# A nanobody against a Bacteroidota sorting domain

The target is a secretion system C-terminal sorting domain-containing protein from unclassified Bacteroidota.

Target sequence: MIVHPNPASSMLFVKLPGGLNALEIRITDIMGKHIQTISPQAAFSELSFPIQLENGLYFIEALNKTSILARQKIMIVK

Starting nanobody, numbered sequentially along the chain: QVQLQESGGGLVQAGGSLRLSCKASGIILSLYNTTWYRQAPGKERELVALIQENGQRATVDSVKGRFTISRDNVQNTVYLEMNNLKPEDTAVYYCNALDLSTKTEYWGQGTQVTVSS

Here is the predicted structure of the unmutated complex.
Amino acid sequence: MIVHPNPASSMLFVKLPGGLNALEIRITDIMGKHIQTISPQAAFSELSFPIQLENGLYFIEALNKTSILARQKIMIVK
Amino acid sequence: QVQLQESGGGLVQAGGSLRLSCKASGIILSLYNTTWYRQAPGKERELVALIQENGQRATVDSVKGRFTISRDNVQNTVYLEMNNLKPEDTAVYYCNALDLSTKTEYWGQGTQVTVSS
Repeated sequence: MIVHPNPASSMLFVKLPGGLNALEIRITDIMGKHIQTISPQAAFSELSFPIQLENGLYFIEALNKTSILARQKIMIVK
Repeated sequence: QVQLQESGGGLVQAGGSLRLSCKASGIILSLYNTTWYRQAPGKERELVALIQENGQRATVDSVKGRFTISRDNVQNTVYLEMNNLKPEDTAVYYCNALDLSTKTEYWGQGTQVTVSS
């Protein structure tokens, strides 16, 4: 999984490798507190979405029904 | 002159349905990422649903399975189909169009959705 830009400000772009079928993209803070979840309506290779996050470090996670498929740390700098 | 015009809002009882429209003039929506936002009184504006220029669509989890975003390229219109509405969905809904390459952004003026219990 590739998440860019990093640092990010207003948008995130999430690219998944082929064969990785994520049902959700989840954002947490570094302590694991849930911030936001985005639910694609179909399988995707790349998804972009706006964010409204305070400055700091976050985890971006791709999920299926049972597991975290991928995780990447990002920096938010407005 | 670019305009985004939202319509289809109103008063509906819980469990009801509404279809919001965002009709564009002066731009071609299939060249933009189109996003529905909402803002309830005393709350920050929040993302609801999006459709990318390539047609990829997503919602936030709070509306998953209830809301569907779509685009009609002939009508140059993006829709938000809202089913099983809840009082928590009460807000002003805004349409936003964003060109990712130029960072050009347009906003509609919003349409009120009120869900009574």

All structures and binding effects described here were predicted by computation, and none was measured.

## CDR2 and the target's L47 to P50 strand

The starting nanobody served as the template for L50Y + Q52D + T59Q. Its L50 lay against target F49, its Q52 touched target L47 and hydrogen-bonded to the S48 backbone, and its T59 made a backbone bond with target S39. Predicted binding was much weaker. The mutant had no reliable pose, leaving the responsible replacement unknown.

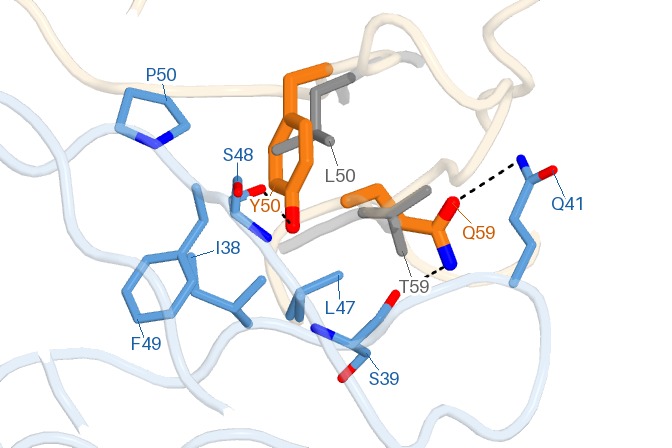
L50Y and T59Q near target S39, L47, F49 and P50, with old side chains in gray, new ones in orange and target residues in blue. Each close-up shows one of several predicted models, with close polar atoms joined by dashes; the text follows the consensus of the predictions, so the two can differ.

Q52V + Q56F + R57Y changed Q52 along with Q56, which rested on target F44, and R57, which touched target Q41 and paired backbones with it. This too gave much weaker predicted binding, with no settled placement. Valine cannot supply the side-chain hydrogen bond to target S48, which may have contributed.

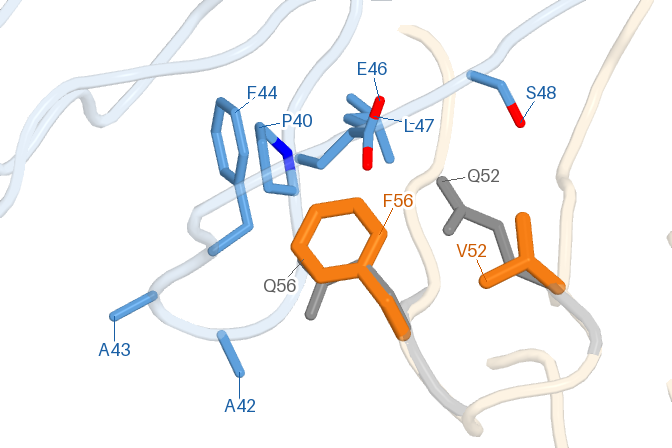
Q56F and Q52V laid onto the template's pose, near target F44, L47 and S48.

L50W alone put a large aromatic ring in place of the leucine touching target F49. Predicted binding weakened sharply. No dependable complex emerged to show why, though the ring may have been hard to accommodate among these neighbors.

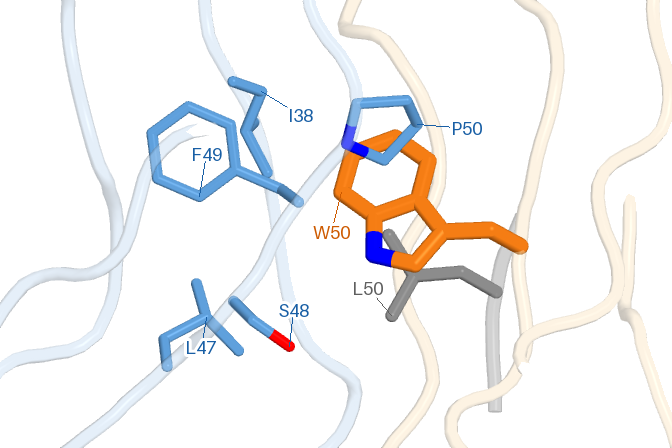
L50W beside target I38, L47, F49 and P50.

T35N + L50V shortened that same leucine and replaced a CDR1 threonine that only grazed target P50. The mutant was predicted to bind more weakly, and its position on the target was uncertain. Valine might have fallen short of F49, but the asparagine could also have been responsible.

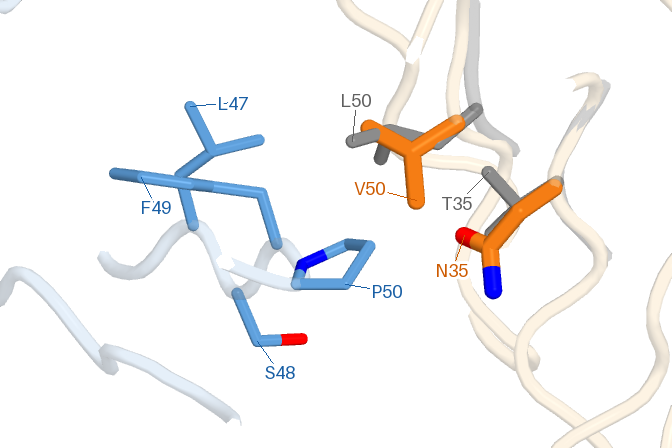
L50V and T35N near target L47, F49 and P50.

## The surface around target Q41 and F44

In Q56L + L98I, the outgoing residues were the glutamine on target F44 and a CDR3 leucine on target M11. Predicted binding was stronger, and this mutant became the template. L56 nestled against target A42, F44 and L47, while I98 held no lasting contact. Leucine plausibly suited that nonpolar patch better than glutamine, although neither replacement was tested alone.

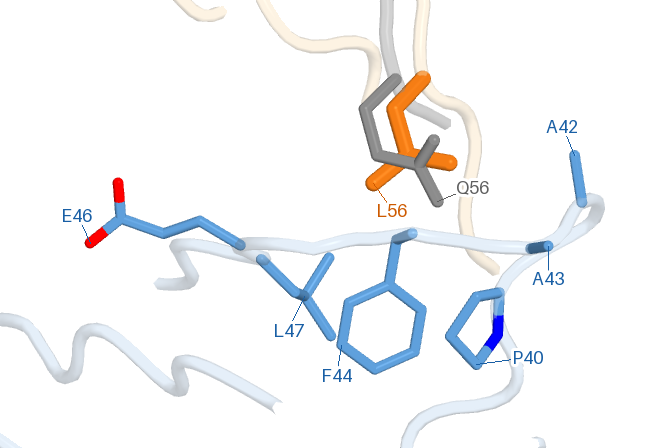
Q56L among target A42, F44 and L47.

Q52A + R57P removed the side chain bonded to the target's S48 backbone and put proline where arginine met target Q41. Binding was predicted to be far weaker. P57 retained the backbone bond and packing with Q41, and L56 reached target P40, but A52 had no persistent contact. Losing the polar link at position 52 was a likely cost, though proline may also have constrained the loop.

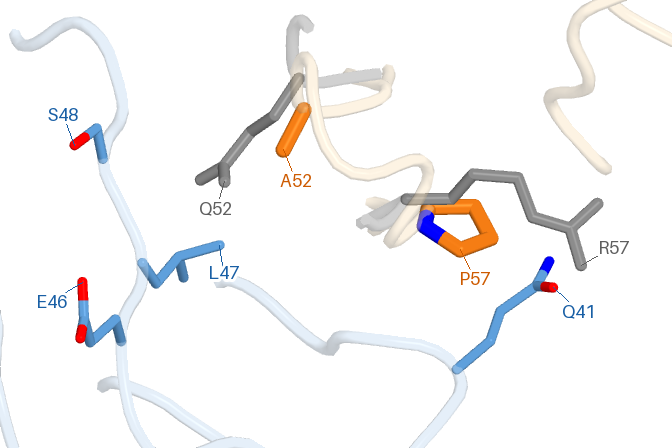
R57P and Q52A near target Q41, L47 and S48.

A58W enlarged an alanine that only brushed target L47 and the stretch from I38 to Q41. The result was weaker predicted binding. The tryptophan did press against target I38, L47 and F49 and hydrogen-bond to the S48 backbone. However, binder Y37 lost target P50 and binder L50 lost F49, suggesting that the ring made room for itself at its neighbors' expense.

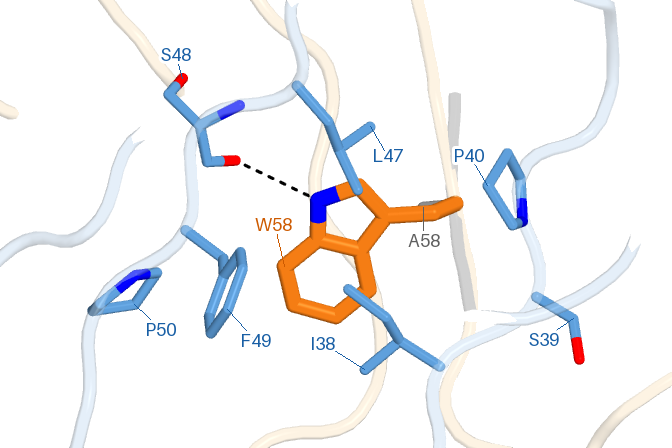
A58W near target I38, L47, S48 and F49.

## Around target S48 and along CDR2

Q52N kept the amide that bonded to the target's S48 backbone but shortened the side chain, which had also touched target L47, by one carbon. Predicted binding fell steeply, and the nanobody found no convincing pose. In this template, the shorter amide may have struggled to reach its partner.

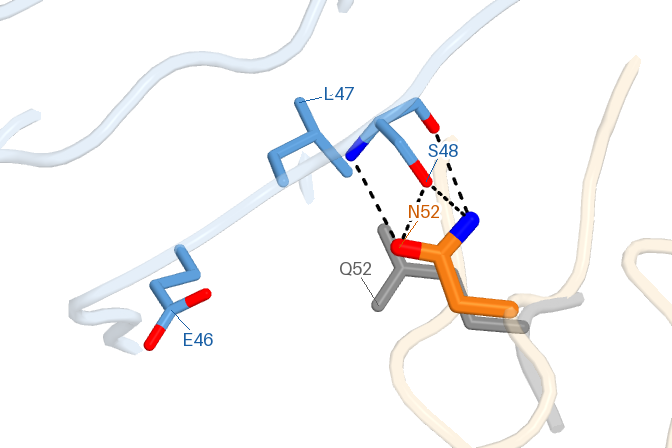
Q52N beside target E46, L47 and S48.

In CDR1, N33I exchanged an asparagine hydrogen-bonded to target S48 for a purely nonpolar side chain. The prediction was for much weaker binding. With no trustworthy structure to inspect, one could only infer that this template depended on that bond.

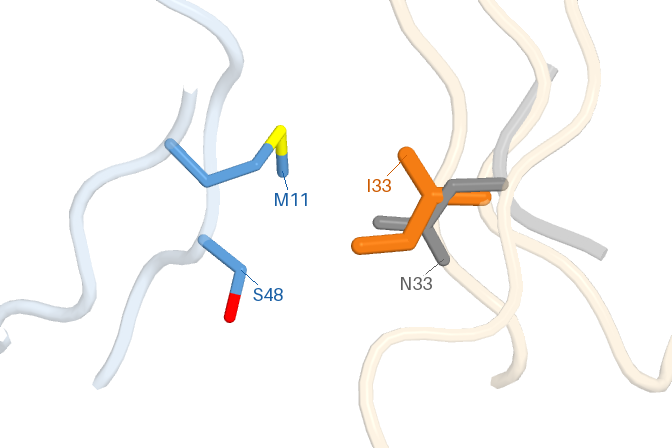
N33I near target M11 and S48.

L56Q + R57P restored glutamine in place of the leucine on target A42, F44 and L47, and again replaced the arginine at target Q41. Predicted binding came out far weaker, without a well-defined complex. Both mutants containing P57 had now fared badly, but each carried another replacement, so proline's share remained unclear.

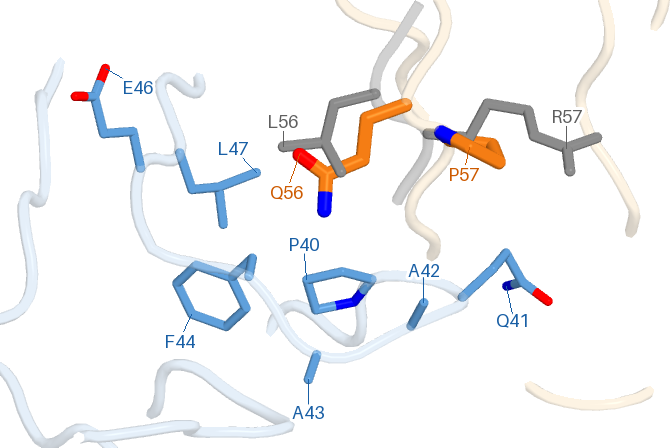
L56Q and R57P near target Q41, A42, F44 and L47.

L50W + Q52N + R57W replaced the leucine on target F49, the glutamine at target L47 and S48, and the arginine at target Q41. Together they made predicted binding stronger, and the mutant became the new template. W50 spread across target I38, L47, F49 and P50, N52 bonded to the S48 backbone, and W57 kept the packing and backbone pairing with Q41 while adding a further hydrogen bond to it.

Contacts shifted elsewhere too. Binder N33 gained target M11, binder T35 settled on target P50 and binder L47 met target I51, while binder Y37, L56 and T59 lost their links to target P50, F44 and S39, respectively. L50W and Q52N had each weakened predicted binding alone, so the combination probably allowed a different seating in which a large ring and a short amide both fitted. R57W was never tested separately.

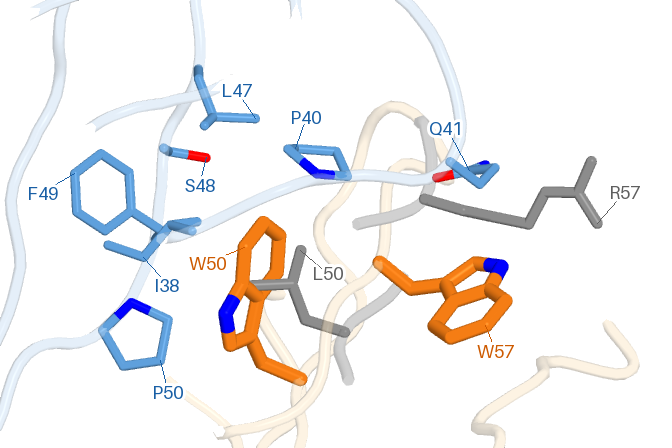
L50W and R57W near target I38, Q41, L47, F49 and P50.

## The patch at target I38, L47, F49 and P50

W50F reduced the ring covering this patch while keeping it aromatic. Much weaker predicted binding followed. F50 touched the same target residues as tryptophan, so its own contacts did not explain the drop. In the framework, however, binder R45 and L47 lost their backbone hydrogen bonds to target Q52, and binder L47 moved from target I51 to I38. Despite new packing by binder Y37 and A58, the smaller ring may have seated the nanobody less well.

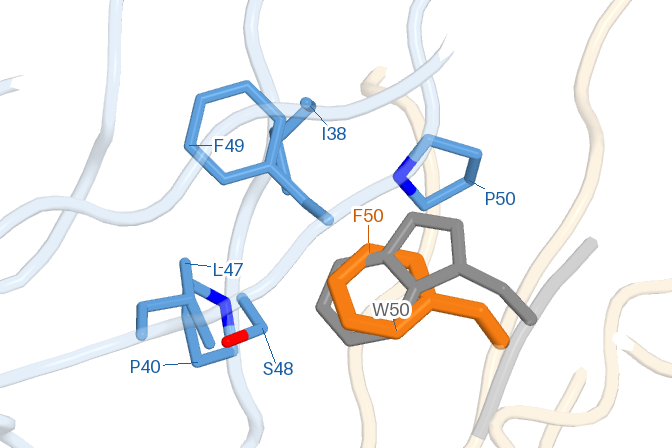
W50F against target I38, L47, F49 and P50.

W50I offered the same patch a branched aliphatic side chain in place of tryptophan. Predicted binding was again far weaker, and this time no clear pose formed. Together with W50F, this suggested that the template needed tryptophan's size and shape, and that being nonpolar was not enough.

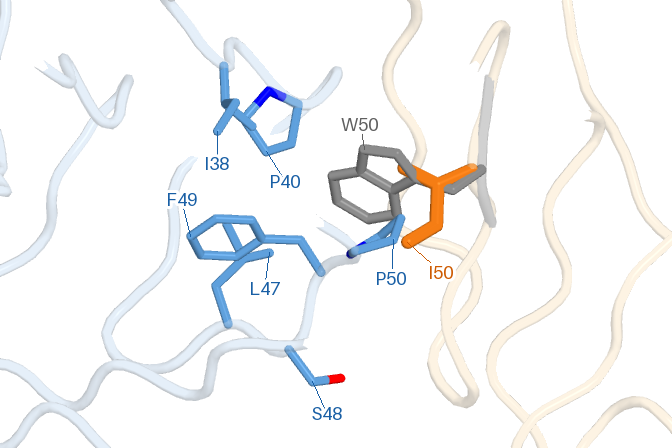
W50I laid onto the template's pose, near target I38, L47, F49 and P50.

## CDR1 and CDR3 around target M11

N33H + L100F replaced two binder residues that touched target M11 in this template, where N33 also bonded to the target's S48 backbone. The pair weakened predicted binding greatly. H33 merely rested against S48, while F100 reached M11, S48 and F49. Binder N52 lost its bond to the S48 backbone, and binder T35 left target P50. Two added rings may have crowded the strand and disrupted its hydrogen bonding.

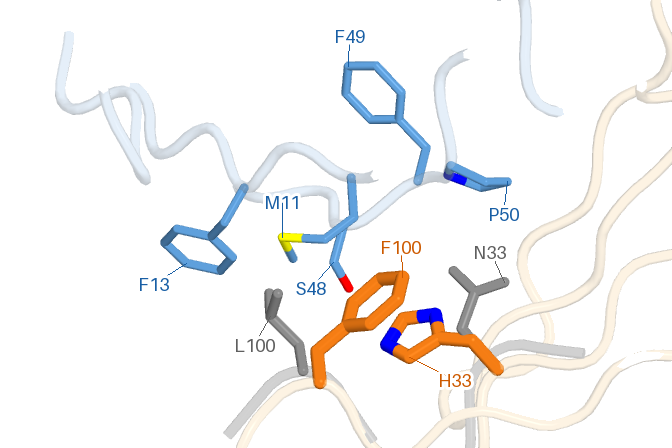
L100F and N33H near target M11, S48 and F49.

N33I was then tried in the current template, removing the asparagine that touched target M11 and bonded to the S48 backbone. Here predicted binding was stronger, and the mutant took over as the template. I33 fitted against target M11, S48, F49 and P50. Binder I98 gained target S10 and binder K103 gained target P5 and M11, while binder L47, L56 and L100 let go of target I51, P40 and M11, respectively.

This same replacement had been very costly before the changes at positions 50, 52 and 57. Those changes had apparently brought position 33 into a more nonpolar setting, where close packing was worth more than asparagine's hydrogen bond.

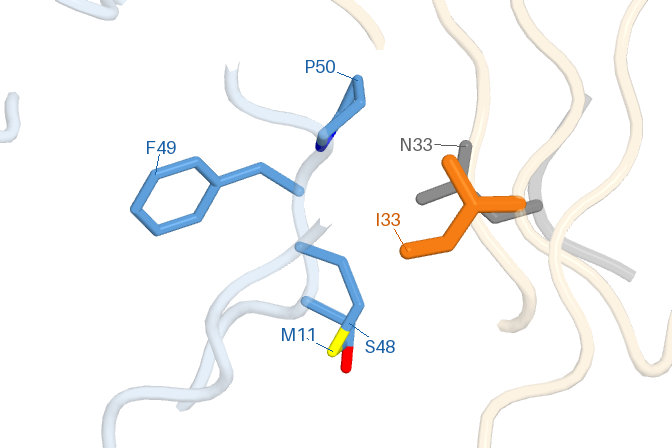
N33I among target M11, S48, F49 and P50.

W57S + I98W shrank the tryptophan at target Q41 and enlarged the isoleucine on target S10 and M11. Predicted binding became weaker. S57 hydrogen-bonded to Q41 through both backbone and side chain but no longer packed against it, and W98 touched only M11. Binder I33 also lost target F49 and P50, and W50 lost target I38. Either replacement could have loosened the central packing.

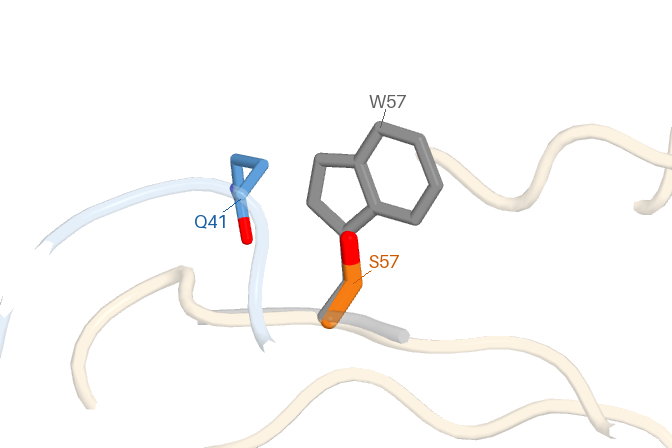
W57S beside target Q41.

I33L + E105D swapped the isoleucine on target M11, S48, F49 and P50 for its isomer and shortened a CDR3 glutamate that touched target S10. Predicted binding was essentially unchanged, and the template was kept. L33 covered the same residues and binder N52 gained packing on S48, while neither D105 nor I98 held on to S10. Position 33 seemed to accept either aliphatic shape, and the S10 contacts appeared to be minor.

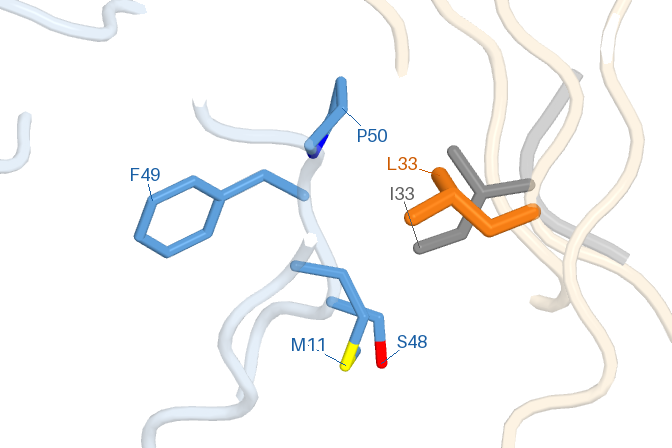
I33L against target M11, S48, F49 and P50.

## The whole interface

The best design was the template that gained I33, carrying N33I + L50W + Q52N + Q56L + R57W + L98I. Its predicted binding was far stronger than the starting nanobody's, and its interface was modelled with confidence.

Final sequence: QVQLQESGGGLVQAGGSLRLSCKASGIILSLYITTWYRQAPGKERELVAWINENGLWATVDSVKGRFTISRDNVQNTVYLEMNNLKPEDTAVYYCNAIDLSTKTEYWGQGTQVTVSS

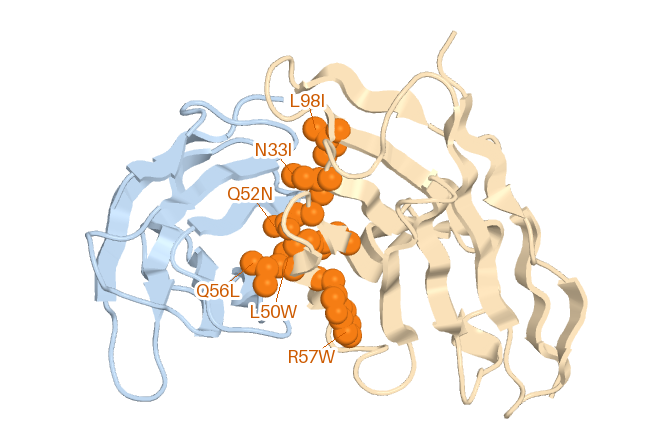
The final complex, with the target in pale blue, the binder in pale orange and side chains that differ from the start as orange spheres.

The predictions favored nonpolar cover over the target's L47 to P50 strand and its neighbors. Binder position 50 called for tryptophan, which spanned target I38, P40, L47, F49 and P50 in the final design. With the reworked CDR2 in place, position 33 favored isoleucine or leucine between target M11 and that strand. Binder T35 and L47 added packing on target P50.

Polar links surrounded this core. An amide at binder position 52 bonded to the target's S48 backbone, as glutamine in the early templates and asparagine alongside W50 and W57, and binder E53 also bonded to S48. W57 paired backbones with target Q41 and lay against it, while the backbones of binder R45 and L47 held target Q52. At the edges, L56 rested on target L47, and I98, K103 and E105 met the target's P5, S10 and M11 region.

The predictions argued against shrinking W50 or putting tryptophan at position 58. They also disfavored, always in combinations, losing the amide at 52, proline or serine at 57, tryptophan at 98, and rings at both 33 and 100. Above all, they favored choosing positions 33, 50, 52 and 57 together, since L50W, Q52N and N33I each weakened predicted binding alone in an earlier template, yet all belonged to the best design.